Side-chain swaps in a nanobody against acetolactate synthase

The target was acetolactate synthase from Pontibaca methylaminivorans, or possibly one domain of it. The site combined a helix carrying two tyrosines, the loop just after it, a neighbouring strand with both acidic and greasy side chains, and the target's N-terminus.

Target sequence: MASGPYAVPSGQPVELHEVLTDDAPGELWLRFRFIAPEMGAADAEDSAADTAFLCKEVALPYMAAYGLDPARIVISFSEIETPFGEPASGIAQLFESFLPQSSDCIWEGL

Starting nanobody: QVQLQESGGGLVQAGGSLRLSCAASGNTFRINDMGWYRQAPGKEREFVAAILGRGYTNYADSVKGRFTISRDNAKNTVYLQMNSLKPEDTAVYYCASNFLEYWGQGTQVTVSS

A model of the two together, with the target as the first chain:
Amino acid sequence: MASGPYAVPSGQPVELHEVLTDDAPGELWLRFRFIAPEMGAADAEDSAADTAFLCKEVALPYMAAYGLDPARIVISFSEIETPFGEPASGIAQLFESFLPQSSDCIWEGL
Amino acid sequence: QVQLQESGGGLVQAGGSLRLSCAASGNTFRINDMGWYRQAPGKEREFVAAILGRGYTNYADSVKGRFTISRDNAKNTVYLQMNSLKPEDTAVYYCASNFLEYWGQGTQVTVSS
Repeated sequence: MASGPYAVPSGQPVELHEVLTDDAPGELWLRFRFIAPEMGAADAEDSAADTAFLCKEVALPYMAAYGLDPARIVISFSEIETPFGEPASGIAQLFESFLPQSSDCIWEGL
Repeated sequence: QVQLQESGGGLVQAGGSLRLSCAASGNTFRINDMGWYRQAPGKEREFVAAILGRGYTNYADSVKGRFTISRDNAKNTVYLQMNSLKPEDTAVYYCASNFLEYWGQGTQVTVSS
């Protein structure tokens, strides 16, 4: 698995920029942060479908590779690189949360 | 592109210790996760330990409490401190980086009884 670009369903370019671990007591979250420079021109529904694809094709293999058992996976797109946790006014972003199950990612509809 | 080089393998008696090093070059603003894996003859490669971005660590059950993974970011080097070694730890140890895109050549660890 390279940093990208990935062949997602919409055909827009996406590149994995960073994977973050975030653990509260007893609960691990993995955050896969992608750069999607054309997301401003893409339909929001297409971008959401792309995140579901990336959860299955990127996040699940990552978990297996490092022996991880996260409670949640968050896939995010940002049209340009931003530091995590900093406001990004005027920058298109999308965040989708998933429950990992065996070979699938269950969308949480957030 | 990233190049990885393992060192520190060798022959050691059961109960002994070794420290493996994995030096990375060429990686600056990329995914900064590193893992150790091992493969004994006739067996599938198995996960040993990982150190992820921001320092989160994870271990295979078979090595928890005996092995410790650490990182020196200034040297772009990840270490695997292996204590209380058992004959079952005998394997070629590999490090891998960048979501398993880059692998080292491996270093042999042999634990004699």

All structures and binding outcomes here were computed predictions, not measurements. Residues are numbered sequentially along each chain, not by an antibody scheme.

The first candidate had leucine in place of Ile31, a CDR1 residue that rested against the target's Leu16 and Glu18. The predicted verdict was a gain. Leucine kept the same partners, and the binder's Arg30 picked up a salt bridge to the target's Glu15. Moving the side-chain branch may have let the loop settle better. This became the best design so far.

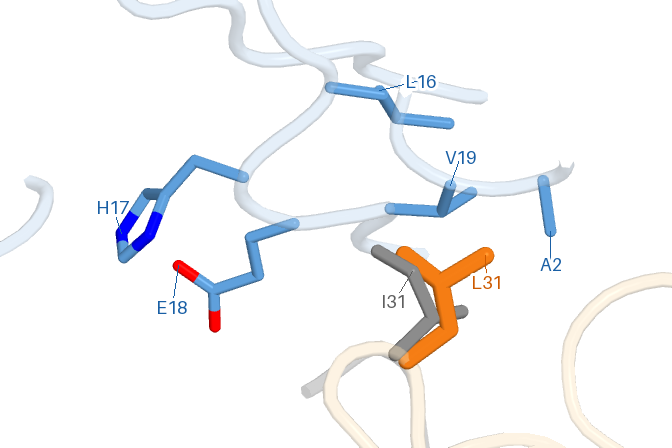
Leucine in place of Ile31 near target Leu16 and Glu18, with the old side chain gray, the new one orange and target residues blue. In every panel, a dashed line is a polar contact in that particular model; the discussion ignores those that don't recur across predictions.

Next came alanine in place of Phe99, in CDR3. The phenylalanine lay against the target's Val58, Pro61, Tyr62 and Ala65, with a backbone hydrogen bond to Tyr66. Set against the best design so far, this variant was a weaker predicted binder. Alanine reached only target Met1 and Tyr62, and the binder's Asp33 lost its hydrogen bond to Tyr62. A methyl group probably could not cover the helix as the ring had. The swap was dropped.

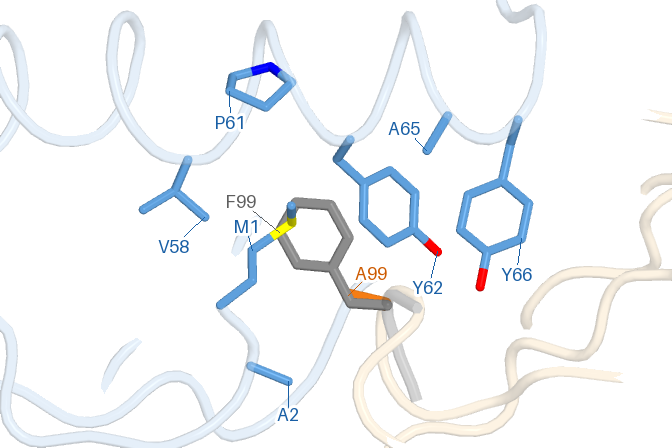
Alanine in place of Phe99, with target Met1, Val58, Pro61, Tyr62, Ala65 and Tyr66.

Valine in place of Asn58 changed a CDR2 residue that hydrogen-bonded to the backbone of target Tyr66 and Gly67 and touched Leu68. It made predicted binding much weaker and was discarded. No reliable pose emerged, but valine's side chain cannot form hydrogen bonds, which was the likely problem.

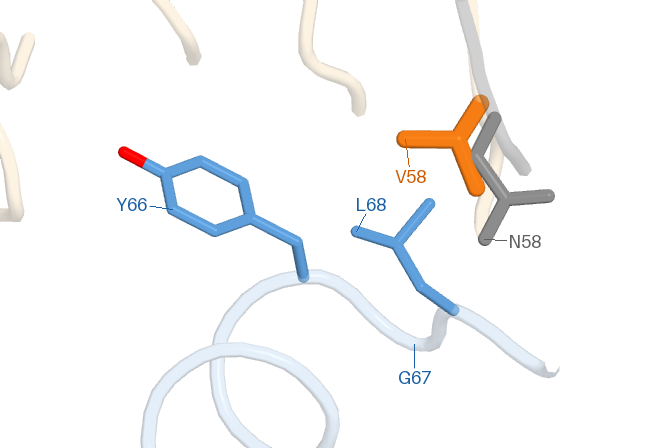
Valine in place of Asn58, beside target Tyr66, Gly67 and Leu68.

Tyrosine in place of Glu101 altered a CDR3 residue that only grazed the target's Ala2. Predicted binding dropped, so glutamate stayed. The ring did settle against Ala2, and the contacts did not explain the loss.

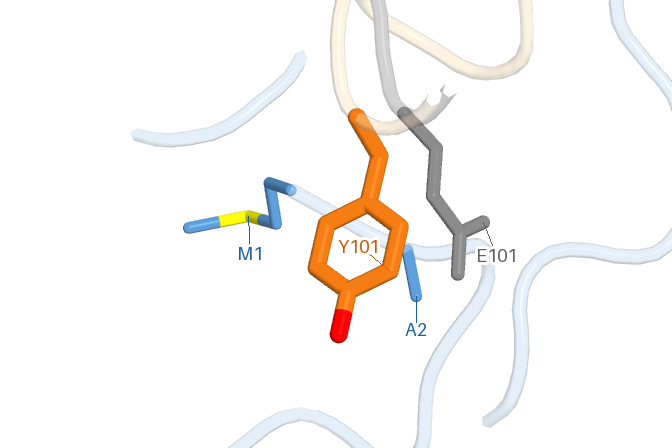
Tyrosine in place of Glu101, near target Met1 and Ala2.

Another candidate carried lysine in place of Arg30, in CDR1. The arginine paired with the target's Glu15, and both touched and hydrogen-bonded to His17. The predicted consequence was preserved binding. Lysine kept the salt bridge and traded His17 for Ser3, suggesting that the charge mattered more than the particular side chain. With nothing gained, arginine was retained.

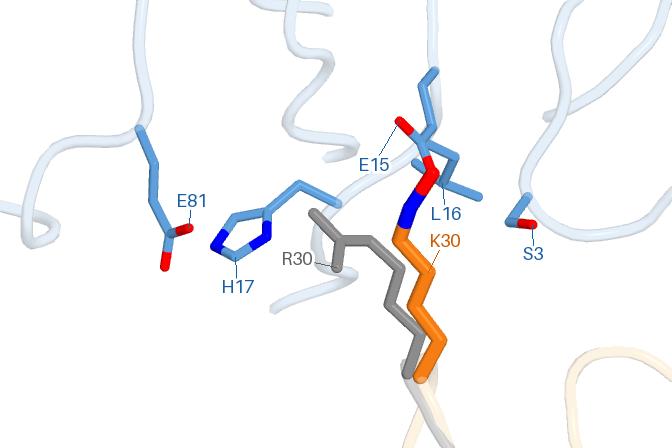
Lysine in place of Arg30, with target Ser3, Glu15 and His17.

Lysine in place of Ala50 changed a CDR2 residue sitting against the target's Tyr66. It left the nanobody a far weaker predicted binder, with no dependable placement, and was rejected. A long, charged side chain probably had no room where a methyl group had fitted.

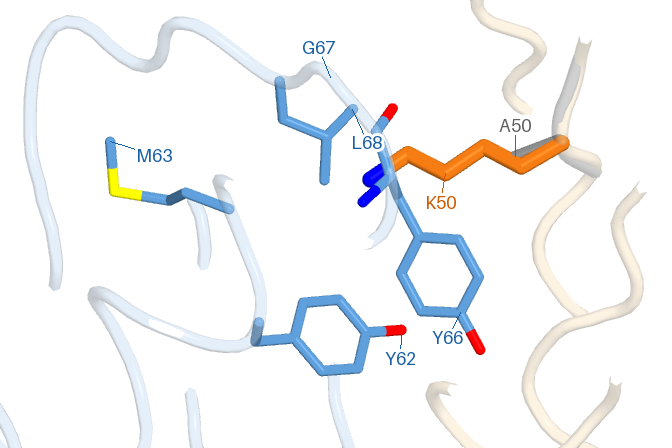
Lysine in place of Ala50, laid onto the earlier pose near target Tyr62, Tyr66 and Leu68.

The next candidate combined proline in place of Leu31, isoleucine in place of Tyr56 and arginine in place of Phe99. Leu31 had met target Leu16 and Glu18, Tyr56 in CDR2 had covered Thr21, Leu28 and Leu68, and Phe99 had lain along the helix. The predicted verdict was a large loss, and none was kept. The pose was too uncertain to read. Losing two aromatic rings and putting a charge on a greasy surface could both have hurt, but no single swap could be blamed.

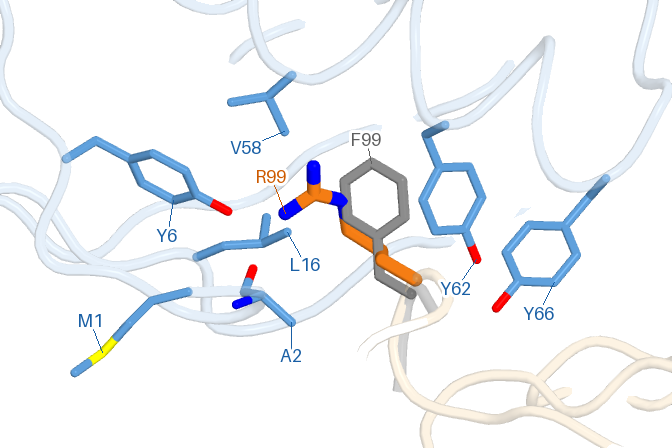
Arginine in place of Phe99, laid onto the earlier pose near target Leu16, Val58, Tyr62 and Tyr66.

Glutamate in place of Arg54 reversed a CDR2 charge that had paired with the target's Glu18, while the arginine also touched Leu20. Compared with the best design so far, the variant was a roughly equivalent predicted binder. Glutamate only brushed Leu20 and Thr21, so the lost salt bridge apparently contributed little. The swap was not adopted.

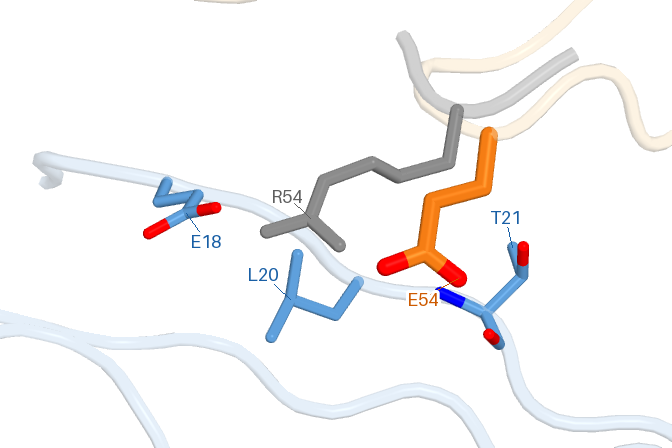
Glutamate in place of Arg54, with target Glu18, Leu20 and Thr21.

Phenylalanine in place of Arg30 replaced the partner of target Glu15 and His17. This made predicted binding weaker, and arginine stayed. The ring merely skimmed target Ser3, the binder's Leu31 lost Leu16 and Glu18, and its Asp33 lost a hydrogen bond to Tyr66. Since lysine had been tolerated, a positive charge here probably helped hold CDR1 against the strand.

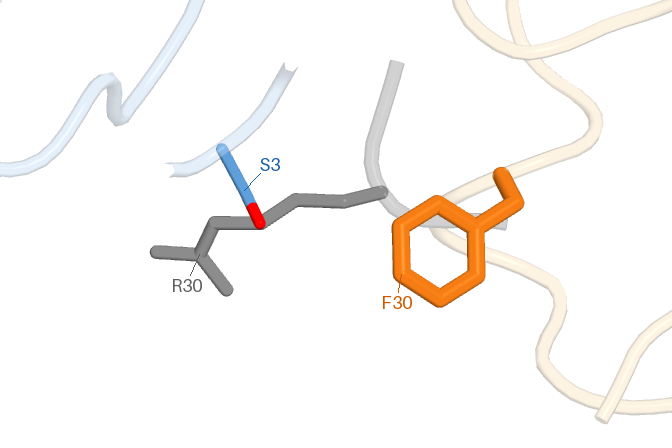
Phenylalanine in place of Arg30 near target Ser3, with the old binder laid onto the new pose.

Phenylalanine in place of Asp33, serine in place of Asn58 and methionine in place of Leu100 came together. Asp33 in CDR1 had hydrogen-bonded to target Tyr62 and Tyr66, Asn58 had held the backbone of Tyr66 and Gly67, and Leu100 in CDR3 had touched Ala65. Predicted binding fell sharply, leaving no credible pose, and the set was abandoned. Disturbing both polar contacts around Tyr66 was a plausible cause, though the effects could not be separated.

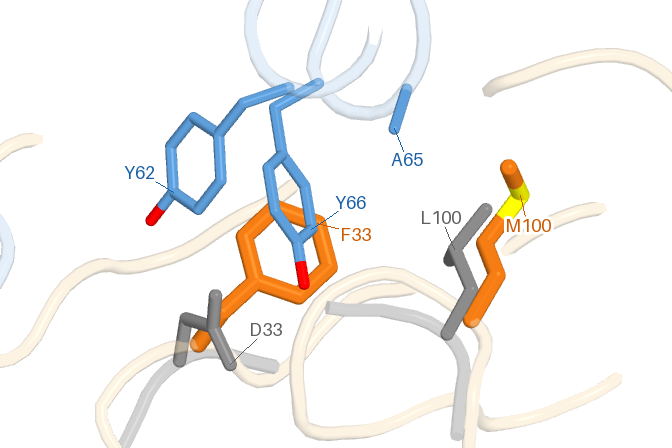
Methionine in place of Leu100 and phenylalanine in place of Asp33, laid onto the earlier pose by target Tyr62, Ala65 and Tyr66.

Lysine in place of Asn58 returned to the residue bonded to the target's Tyr66 and Gly67 backbone. The predicted consequence was greatly weakened binding, without a trustworthy pose, so asparagine remained. Lysine can donate hydrogen bonds, so this result and the valine one suggested a need for the reach and geometry of asparagine's short amide.

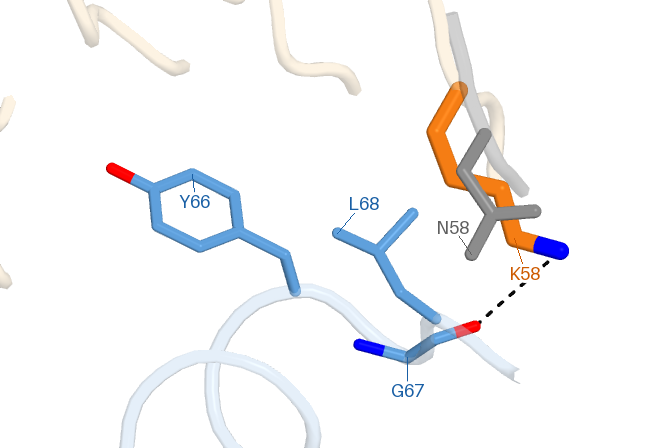
Lysine in place of Asn58, beside target Tyr66, Gly67 and Leu68.

Tyrosine in place of Ala50 put a ring where the methyl group had met target Tyr66. It left a much weaker predicted binder that could not be placed with confidence, and it was set aside. Lysine and tyrosine differ chemically but are both large, which pointed to crowding.

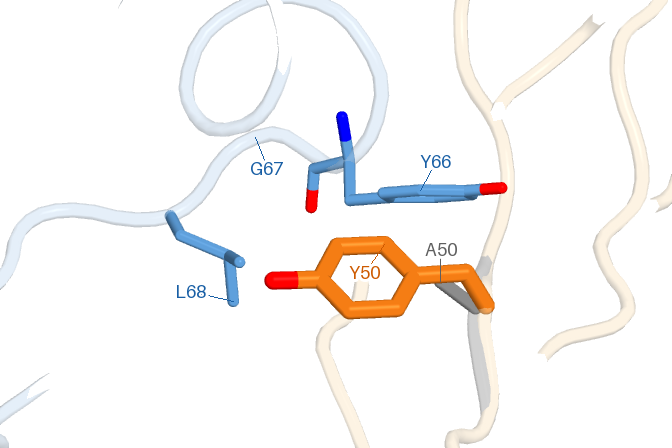
Tyrosine in place of Ala50, laid onto the earlier pose by target Tyr66, Gly67 and Leu68.

Methionine in place of Tyr56 replaced the ring over the target's Thr21, Leu28 and Leu68. The predicted verdict was a loss, and the swap was not kept. Methionine still reached Thr21 and Leu28 but missed Leu68, so a broad, flat ring probably spanned this patch better than a flexible chain.

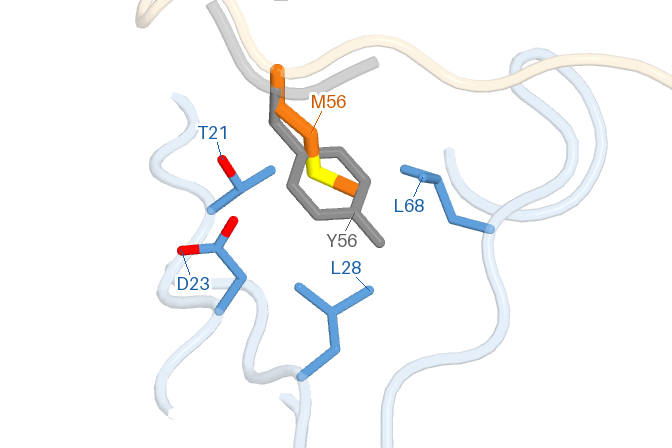
Methionine in place of Tyr56, with target Thr21, Asp23, Leu28 and Leu68.

Another candidate had methionine in place of Leu31, asparagine in place of Asp33 and serine in place of Leu52. Leu31 had touched target Leu16 and Glu18, Asp33 had bonded to both helix tyrosines, and Leu52 in CDR2 had nestled against those tyrosines and Leu68. Against the best design so far, this was a far weaker predicted binder and went no further. Its pose was unresolved. Serine may have left a hydrophobic gap, but either other swap could have contributed.

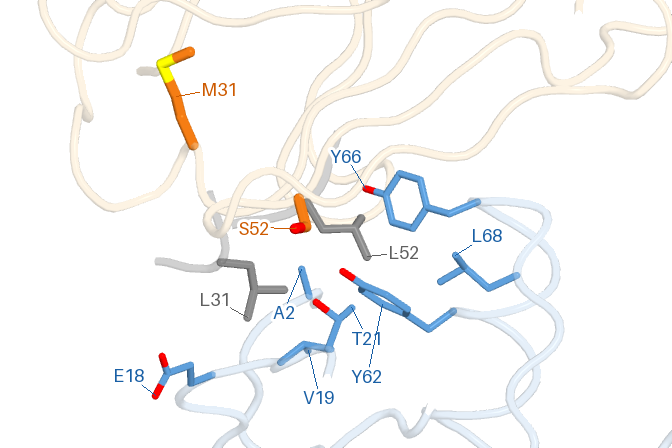
Serine in place of Leu52 and methionine in place of Leu31, laid onto the earlier pose near target Glu18, Tyr62, Tyr66 and Leu68.

Leucine in place of Asp33, glutamate in place of Tyr56 and isoleucine in place of Leu100 followed. The old residues had met, respectively, the target's helix tyrosines, the patch around Leu28, and Ala65. The combination made predicted binding far weaker and was discarded. No convincing pose was found. Removing hydrogen bonds and placing an acid against leucines both seemed unfavourable, though neither was tested alone.

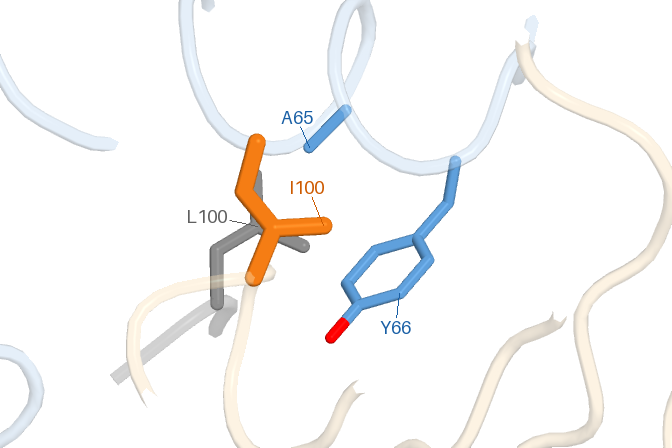
Isoleucine in place of Leu100, laid onto the earlier pose by target Ala65 and Tyr66.

Then came phenylalanine in place of Leu31, phenylalanine in place of Tyr56 and proline in place of Leu100. The old residues had touched target Leu16 and Glu18, the Thr21, Leu28 and Leu68 patch, and Ala65, respectively. Predicted binding rose, making this the best design so far. Phe31 kept leucine's partners and added target Ala2, Ser3 and His17. Phe56 held the same patch without a hydroxyl, while Pro100 only grazed Ala65 and Tyr66. The binder's Arg30 gained a hydrogen bond to the Leu16 backbone, although its Asp33 lost the bond to Tyr62 and its Arg54 the salt bridge to Glu18. Wider coverage by Phe31 was a plausible explanation, but the credit belonged to the set.

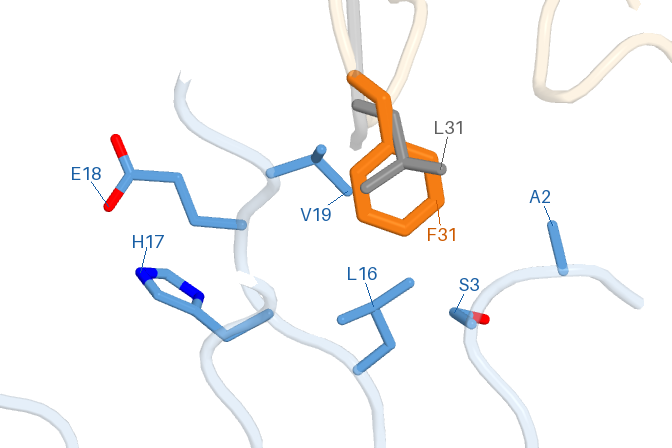
Phenylalanine in place of Leu31, with target Ala2, Ser3, Leu16, His17 and Glu18.

Arginine in place of Gly55 changed a CDR2 residue with no consistent target contact. The predicted consequence was essentially unchanged binding. Arginine found no steady partner either, presumably being too far from the target, and glycine stayed.

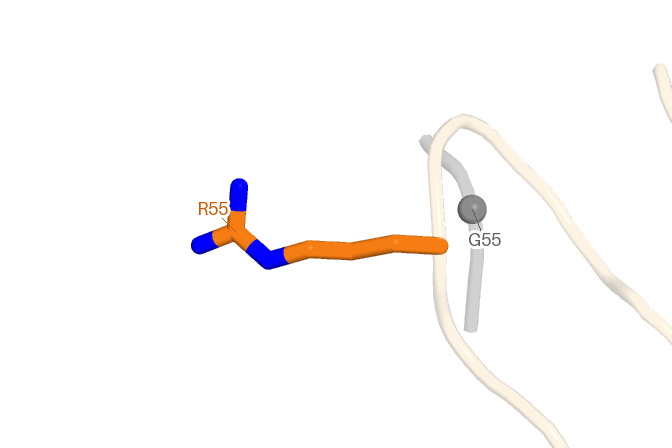
Arginine in place of Gly55, with no target residue close enough to be drawn.

The best design overall carried Phe31, Phe56 and Pro100. It was predicted to bind far better than the starting nanobody, with moderate confidence in the modelled interface.

Final nanobody: QVQLQESGGGLVQAGGSLRLSCAASGNTFRFNDMGWYRQAPGKEREFVAAILGRGFTNYADSVKGRFTISRDNAKNTVYLQMNSLKPEDTAVYYCASNFPEYWGQGTQVTVSS

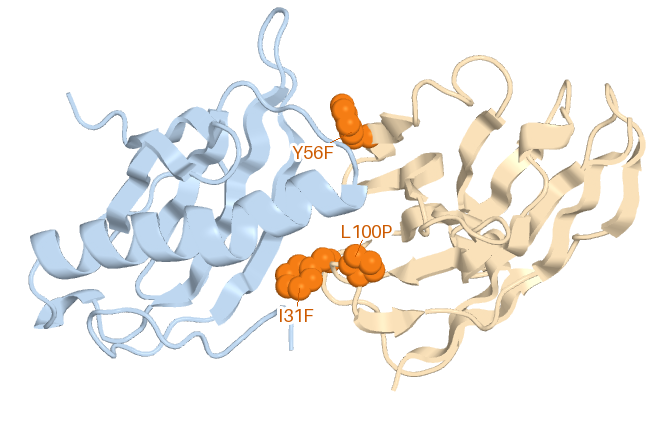
The final complex, with the target pale blue, the binder pale orange and side chains that differ from the start as orange spheres.

The predictions favored a binder built around the target's Tyr66 and the loop after it. That meant Asn58 bonding to the backbone and a small alanine at position 50, since every replacement tried at either was very costly. Asp33 and Leu52 also met Tyr66, though they were only changed in combinations, and the untested framework residues Tyr37 and Phe47 lay alongside. Aromatic rings were favored at binder position 99, against target Val58 and Tyr62, and at 56, over Thr21, Leu28 and Leu68. Position 31 suited a hydrophobic side chain near target Leu16, with phenylalanine in the best combination, and position 30 wanted a positive charge facing Glu15. Positions 54 and 55 tolerated the swaps tried. The changes to avoid were bulk at 50, loss of the amide at 58, loss of the rings at 56 or 99, phenylalanine at 30 and tyrosine at 101.